The SEP domain of human NSFL1 cofactor p47 poses a mixed chemical problem: a binder must meet the backbone of an exposed strand, nearby nonpolar side chains, and charges of both signs. All structures and binding effects described here are computed, and none is measured.

The target sequence is: DVHVVLKLWKSGFSLDNGELRSYQDPSNAQFLESIRRGEVPAELRRLAHGGQVNLDMEDHRDEDFV

The starting binder, a nanobody, is: EVQLVESGGGVVQPGGSLRLSCAASGFAISDANLYWYRQAAGIERELIASIRDGEPISYVDSVKGRFTISRDNSENTMYLQMNSLRAEDTGLYYCTATERRRGSPKYSRMTDYWGQGTLVTVSS

The two are predicted to dock like this:
């Protein structure tokens, strides 16, 4: 199984302890569309190799990335 | 424990029919988006049919008119009726579900469940 924490910030999102990924970057468009539709992004499904994905989402959209 | 268990796969002649079942336990399918994927040898998994909340049922063009996805919420089971089967329909068929739960206004969890697959062989 794969556990990922997604934090949504004012200008982008981060996965676990990763760097800020901008909402404006077109390479993030499929990821963000999946989140919008209530679906686990394919990027994360590939990490799980057919196992369960748990995506914990935290809304920090009124905060700057820290 | 959450499980999705597919059944109904087998060997069938071209032009034949099969009905696949996907029995879910540990969550209610009425609360989830539901999908069928298939995987032929040497090819990545292909989404072929979906039930998404608030959206029309959708199919990939290659199965449209031949396959029908459905669900029975009282039996917590999803189905794929496959008619007019062709050799190119051979593959491993997976049911999947994506569930979203809210814990608070600022916190939610999405979980992606997959079955182990049921093999469909269309032999000519």
């Amino acid at each position: 199984d794969v556990h990922v924490v997604l934090k949504l910030w004012k200008s982008g999102f981060s996965l676990d302890n990763g760097e800020l990924r901008s909402y404006q970057d077109p390479s993030n468009a499929q990821f963000l569309e999946s989140i919008r539709r209530g679906e686990v992004p394919a990027e994360l499904r590939r990490l799980a190799h057919g196992g369960q994905v748990n995506l914990d989402m935290e809304d920090h959209r009124d905060e700057d990335f820290v | 424990e959450v499980q999705l268990v597919e059944s109904g796969g087998g060997v069938v002649q071209p032009g034949g029919s099969l009905r696949l079942s996907c029995a879910a336990s540990g969550f209610a399918i009425s609360d989830a988006n539901l999908y069928w994927y298939r995987q032929a040898a040497g090819i990545e998994r292909e989404l072929i049919a979906s039930i998404r909340d608030g959206e029309p049922i959708s199919y990939v063009d290659s199965v449209k008119g031949r396959f029908t996805i459905s669900r029975d919420n009282s039996e917590n089971t999803m189905y794929l009726q496959m008619n007019s089967l062709r050799a190119e329909d051979t593959g491993l068929y997976y049911c999947t579900a994506t569930e979203r739960r809210r814990g608070s206004p600022k916190y939610s969890r999405m979980t992606d469940y997959w079955g182990q697959g049921t093999l469909v062989t269309v032999s000519s």

Numbering is sequential along each chain and follows no antibody scheme. Initially, the binder's CDR3 loop pairs with the strand, its residues 106, 108, 110 and 112 making backbone hydrogen bonds to target D59, M57, L55 and V53. Each candidate is made from, and compared with, the best design so far, called the baseline.

What does T111->N in CDR3 do to affinity? Predicted affinity stays about the same, and the baseline is kept. Threonine rests against target Q52 and hydrogen-bonds to N54, whereas asparagine only grazes N54. Other hydrogen bonds come and go around the interface, and the new ones may compensate.

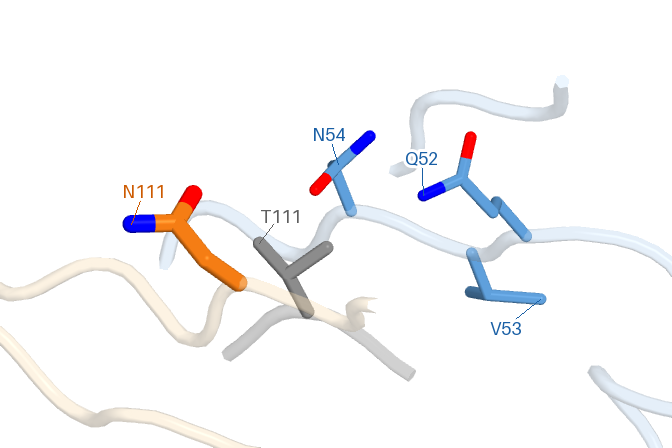
T111->N is shown by target Q52, V53 and N54, with the old side chain gray, the new one orange and target residues blue. Each close-up shows one of several predicted models, with close polar atoms joined by dashes; a bond that most other predictions lack is treated as absent in the text.

Does a candidate with Y35->E in CDR1 and Y113->D in CDR3 at least match the baseline? No, it is predicted to fall far short. The tyrosines contact target E39 and Q52, respectively, and the candidate has no reliable bound structure. A carboxylate beside E39 could be repelled, but neither mutation is tested alone.

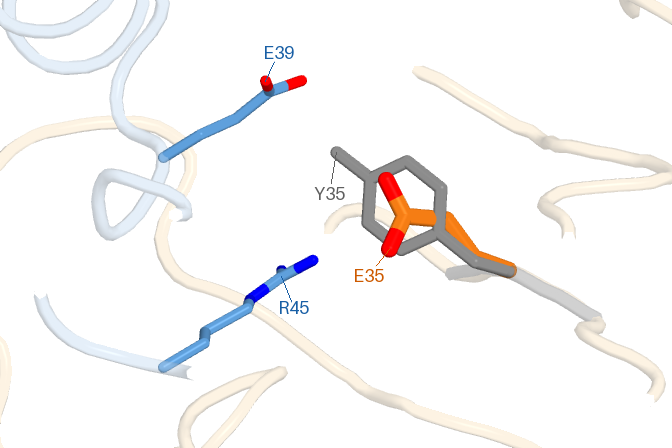
Y35->E is overlaid on the baseline pose near target E39 and R45.

Is M110->N in CDR3 harmful or helpful? Very harmful, by prediction. Methionine lies against target G38, E39, L55 and M57, while asparagine leaves the binder's placement uncertain. A short polar amide is probably a poor cover for this largely nonpolar patch.

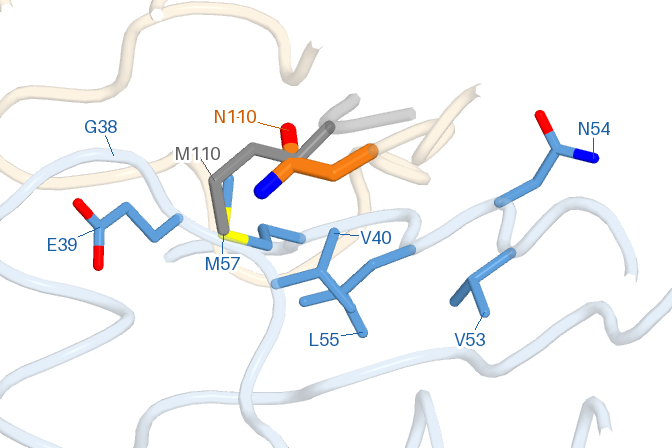
M110->N is overlaid on the baseline pose among target G38, E39, L55 and M57.

Does T111->I weaken binding? Yes, in the model it does. Isoleucine keeps the contact with target Q52 but has no hydroxyl for N54. Since asparagine also loses that hydrogen bond at no evident cost, general polarity may matter more here than the bond itself.

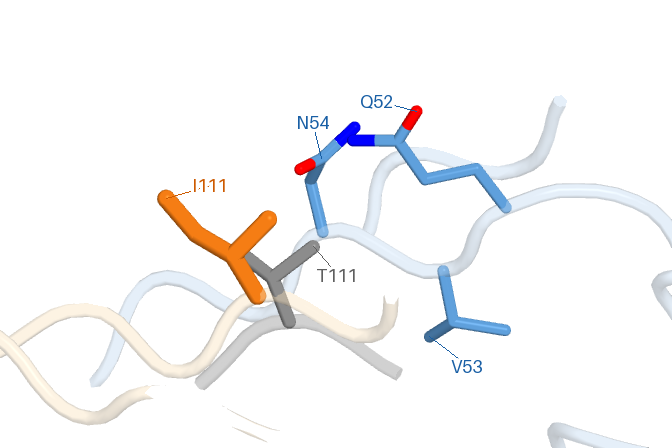
T111->I appears beside target Q52, V53 and N54.

How does M110->W affect affinity? It lowers predicted affinity. Tryptophan retains methionine's contacts and adds target I35, while binder R100 loses touch with target M57. The large ring may be awkward to accommodate, even though it reaches more of the target.

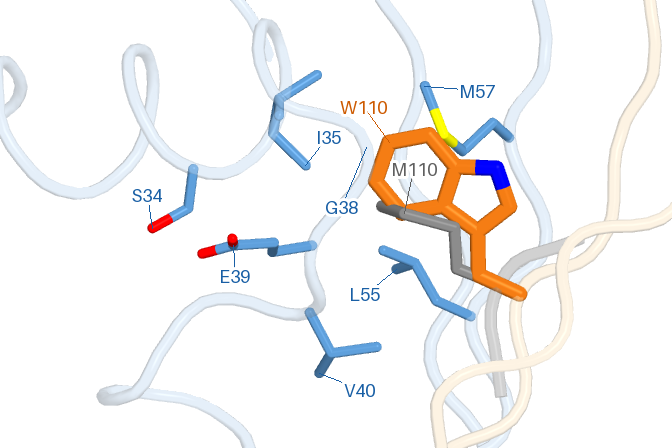
M110->W is drawn with target I35, G38, E39, L55 and M57.

Is the candidate with D112->L in CDR3 at least as good as the baseline? Yes, it is predicted to surpass it, and becomes the new baseline. Leucine gives up aspartate's salt bridge to target R45 but still touches V40 and R45, and now packs against V53 as well as bonding to its backbone. Nonpolar burial seems to outweigh the lost charge pair, perhaps helped by a new salt bridge from binder E44 to target R46.

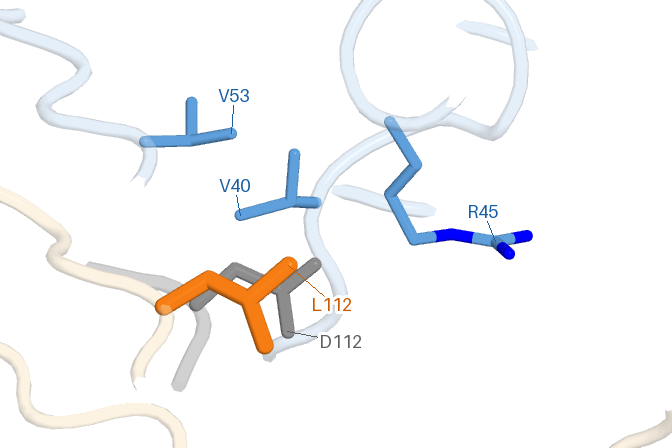
D112->L is shown with target V40, R45 and V53.

Does L112->G hurt or help? It hurts predicted binding. Glycine preserves the backbone bond to target V53 but loses leucine's packing against V40, R45 and V53, suggesting that the side chain contributes beyond strand pairing. Binder R52 also loses its salt bridge to target E39.

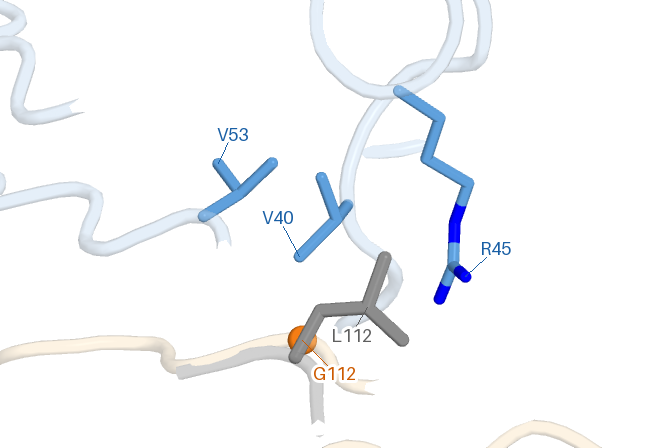
L112->G appears next to target V40, R45 and V53.

Do K106->Y and S108->G, both in CDR3, weaken binding? Yes, the computed loss is large. Both original residues pair with the target strand, and lysine forms a salt bridge with target D62 in this baseline. The candidate cannot be placed with confidence. Lost charge, glycine's flexibility or both could be responsible.

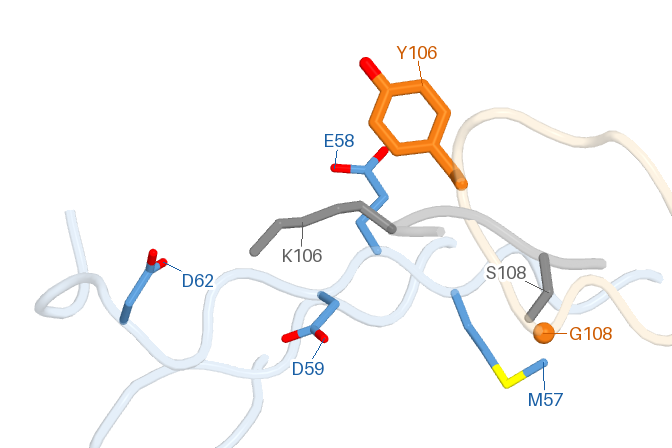
K106->Y and S108->G are overlaid on the baseline pose by target M57, E58, D59 and D62.

What do K106->R and M110->L together do to affinity? They raise it in the prediction, and both are carried forward. Arginine keeps the salt bridge to target D62 and adds a hydrogen bond to the backbone of D59. Leucine stays against target G38, E39 and V40 but gives up I35 and M57. The extra bond or leucine's lower flexibility might help, though neither mutation can be credited separately.

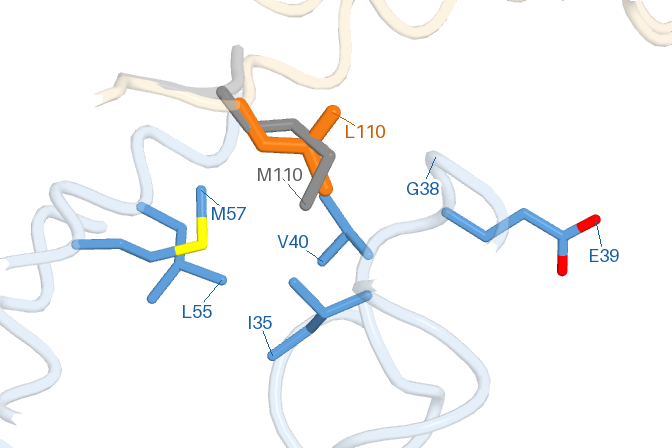
M110->L is shown among target I35, G38, E39, V40, L55 and M57.

Does the L110->F candidate hold level with the baseline? No, its predicted binding is far poorer. Leucine fits against target G38, E39 and V40, whereas phenylalanine yields no dependable arrangement. A rigid, flat ring may suit this spot badly. Size alone seems insufficient to explain it, as the larger tryptophan costs less on an earlier baseline.

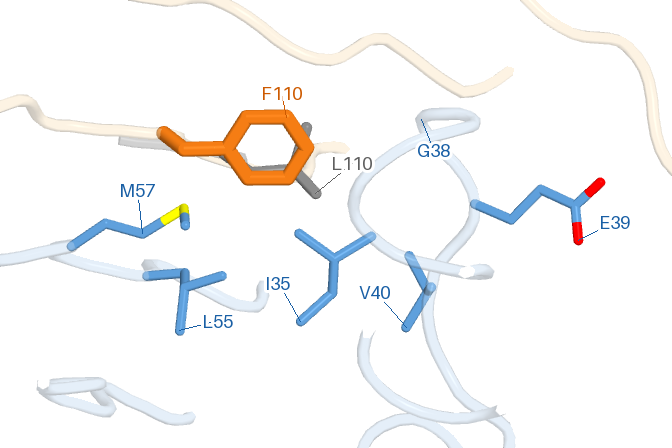
L110->F is drawn with target G38, E39, V40 and their neighbors.

Is R109->H in CDR3 a help or a harm? A severe harm, according to the model. Arginine's salt bridge with target D56 gives way to a hydrogen bond and packing against the same residue. Histidine is shorter and mostly neutral, so this aspartate apparently prefers a positively charged partner.

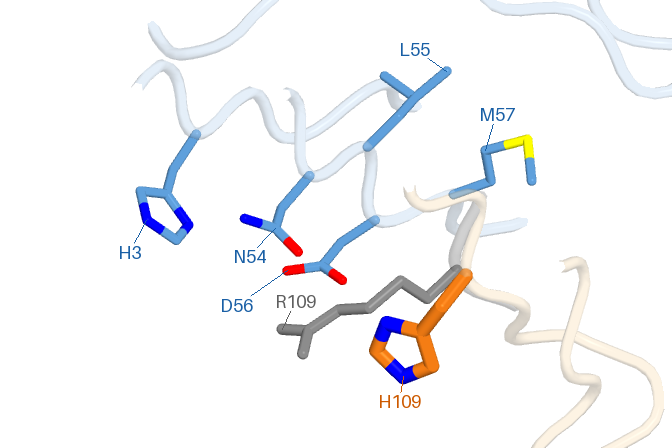
R109->H appears with target H3, N54 and D56.

Does combining L110->Q with L112->W weaken binding? Yes, it is expected to. Glutamine trades leucine's packing for a hydrogen bond to the backbone of target I35. Tryptophan leaves target R45, spreads over E39, V40, P41, V53 and L55, and bonds to the backbone of G38. Those gains may fail to repay the lost packing at binder position 110, but the effects cannot be separated.

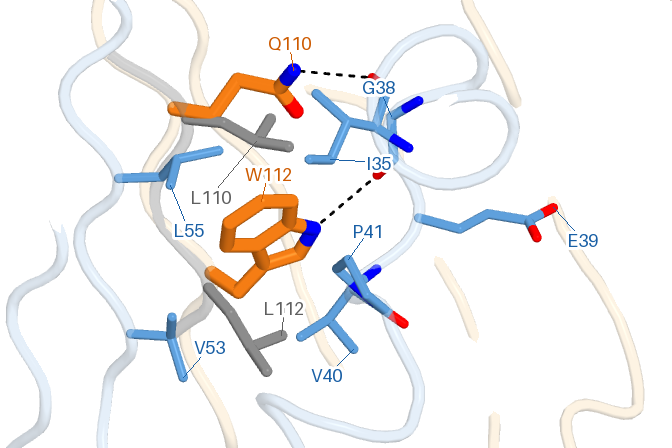
L110->Q and L112->W are shown among target I35, G38, V40, P41, V53 and L55.

What happens to affinity with L110->N and Y113->S? Predicted affinity drops sharply. In the baseline, leucine covers target G38, E39 and V40, and tyrosine leans on Q52. No trustworthy complex emerges with the smaller polar pair. Given the earlier M110->N result, asparagine could suffice to explain this, leaving serine's role unknown.

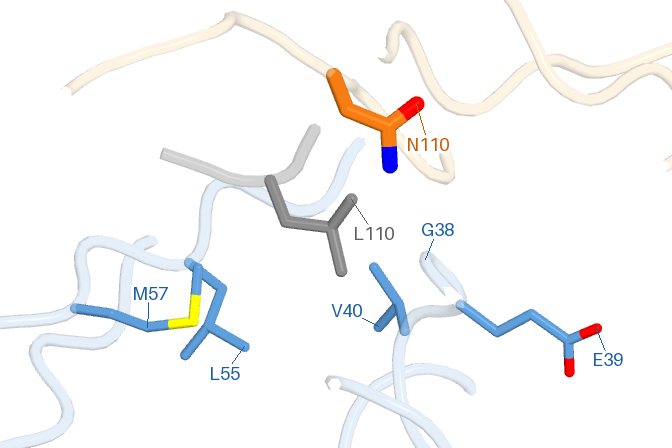
L110->N is overlaid on the baseline pose near target G38, E39, V40, L55 and M57.

Does the Y35->H candidate measure up to the baseline? Yes, it does better in the prediction and takes over as baseline. Histidine hydrogen-bonds to target E39 just as tyrosine does, and binder N33 now also packs against and bonds to E39. The smaller ring may give this neighbor room to approach.

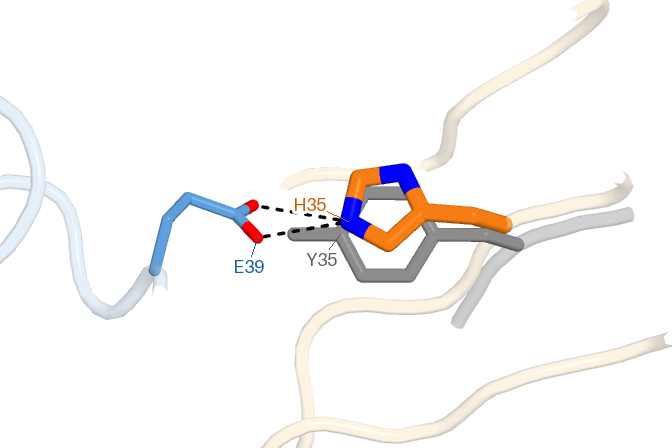
Y35->H is drawn beside target E39.

Is pairing H35->Y with L110->I harmful or helpful? Harmful, as modelled. Tyrosine retains the bond to target E39, but binder N33 loses its packing there and its bonds to the backbone of target R37 and G38. Isoleucine exchanges contact with target I35 for L55 and M57. Restoring tyrosine could account for the decline, so isoleucine's own effect is unclear.

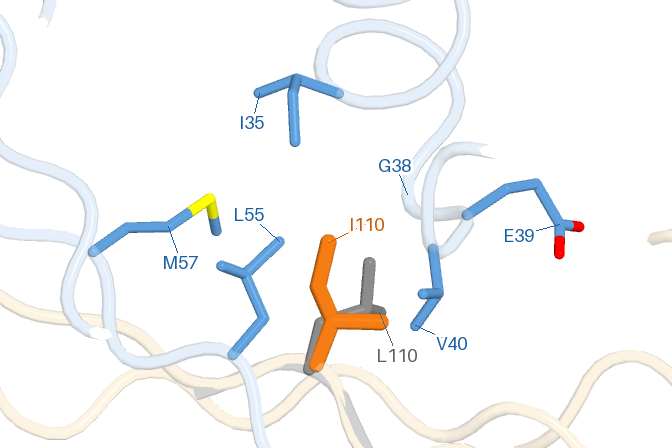
L110->I appears among target I35, G38, E39, V40, L55 and M57.

Does S108->F weaken binding? No, predicted binding looks essentially unaffected, and the baseline keeps serine. Phenylalanine maintains the backbone bond to target M57 and adds packing against I35 and M57. The contacts do not explain why this brings no gain.

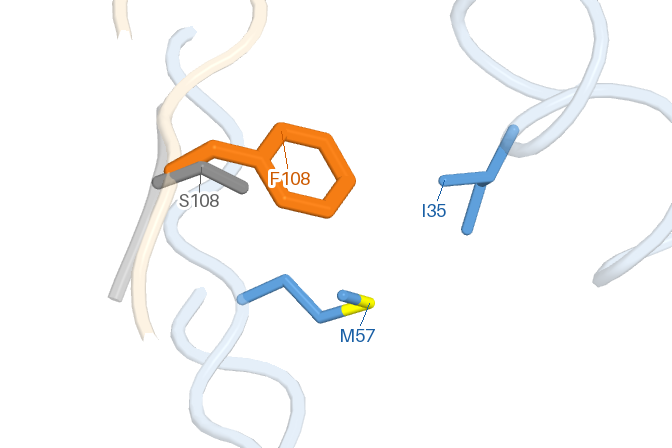
S108->F is shown with target I35 and M57.

What do R52->K in CDR2 and Y107->R in CDR3 do to affinity? They leave computed affinity roughly unchanged, and neither is adopted. Lysine touches target E39 without arginine's salt bridge and remains near the like-charged R37. At binder position 107, arginine loses tyrosine's contacts with target D56 but forms a salt bridge to E58. Gains and losses may cancel.

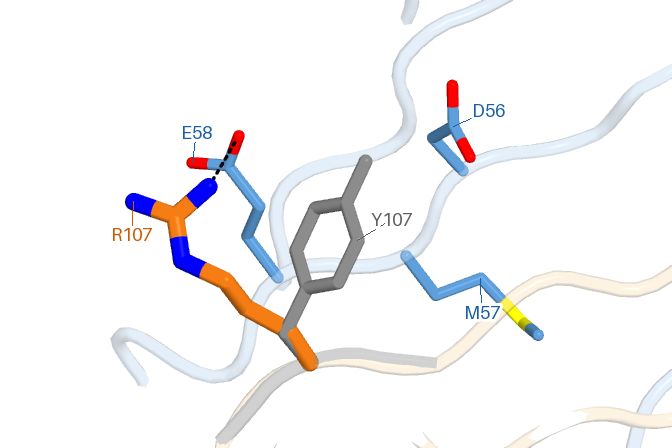
Y107->R is drawn alongside target D56, M57 and E58.

The best design overall carries Y35->H, K106->R, M110->L and D112->L, and is predicted to bind far better than the start, with a confidently modelled interface.

Its sequence is: EVQLVESGGGVVQPGGSLRLSCAASGFAISDANLHWYRQAAGIERELIASIRDGEPISYVDSVKGRFTISRDNSENTMYLQMNSLRAEDTGLYYCTATERRRGSPRYSRLTLYWGQGTLVTVSS

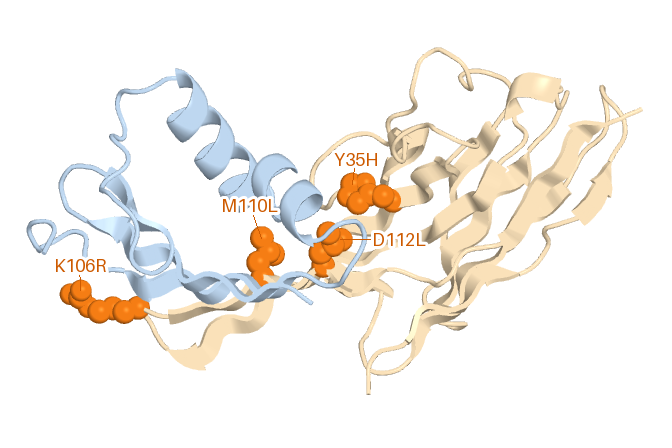
The final complex shows the target in pale blue and the binder in pale orange, with side chains that differ from the start as orange spheres.

Against this target, the predictions favor a CDR3 that pairs with the exposed strand through binder positions 106, 108, 110 and 112. Positions 110 and 112 do best with medium-sized aliphatic side chains, with leucine at both in the best design, packed around target V40. The favored charges are arginine at 109 for target D56 and, less certainly, a positive residue at 106 for target D62. At binder position 35, histidine is preferred, sharing target E39 with binder N33. Position 111 suits a small polar residue, while 108 accepts serine or phenylalanine.

The predictions argue against asparagine or aromatic rings at binder position 110, glycine or aspartate at 112, histidine at 109 and isoleucine at 111. Acidic residues at 35 and 113, and tyrosine at 106 with glycine at 108, are also disfavored, though that evidence comes only from paired mutations.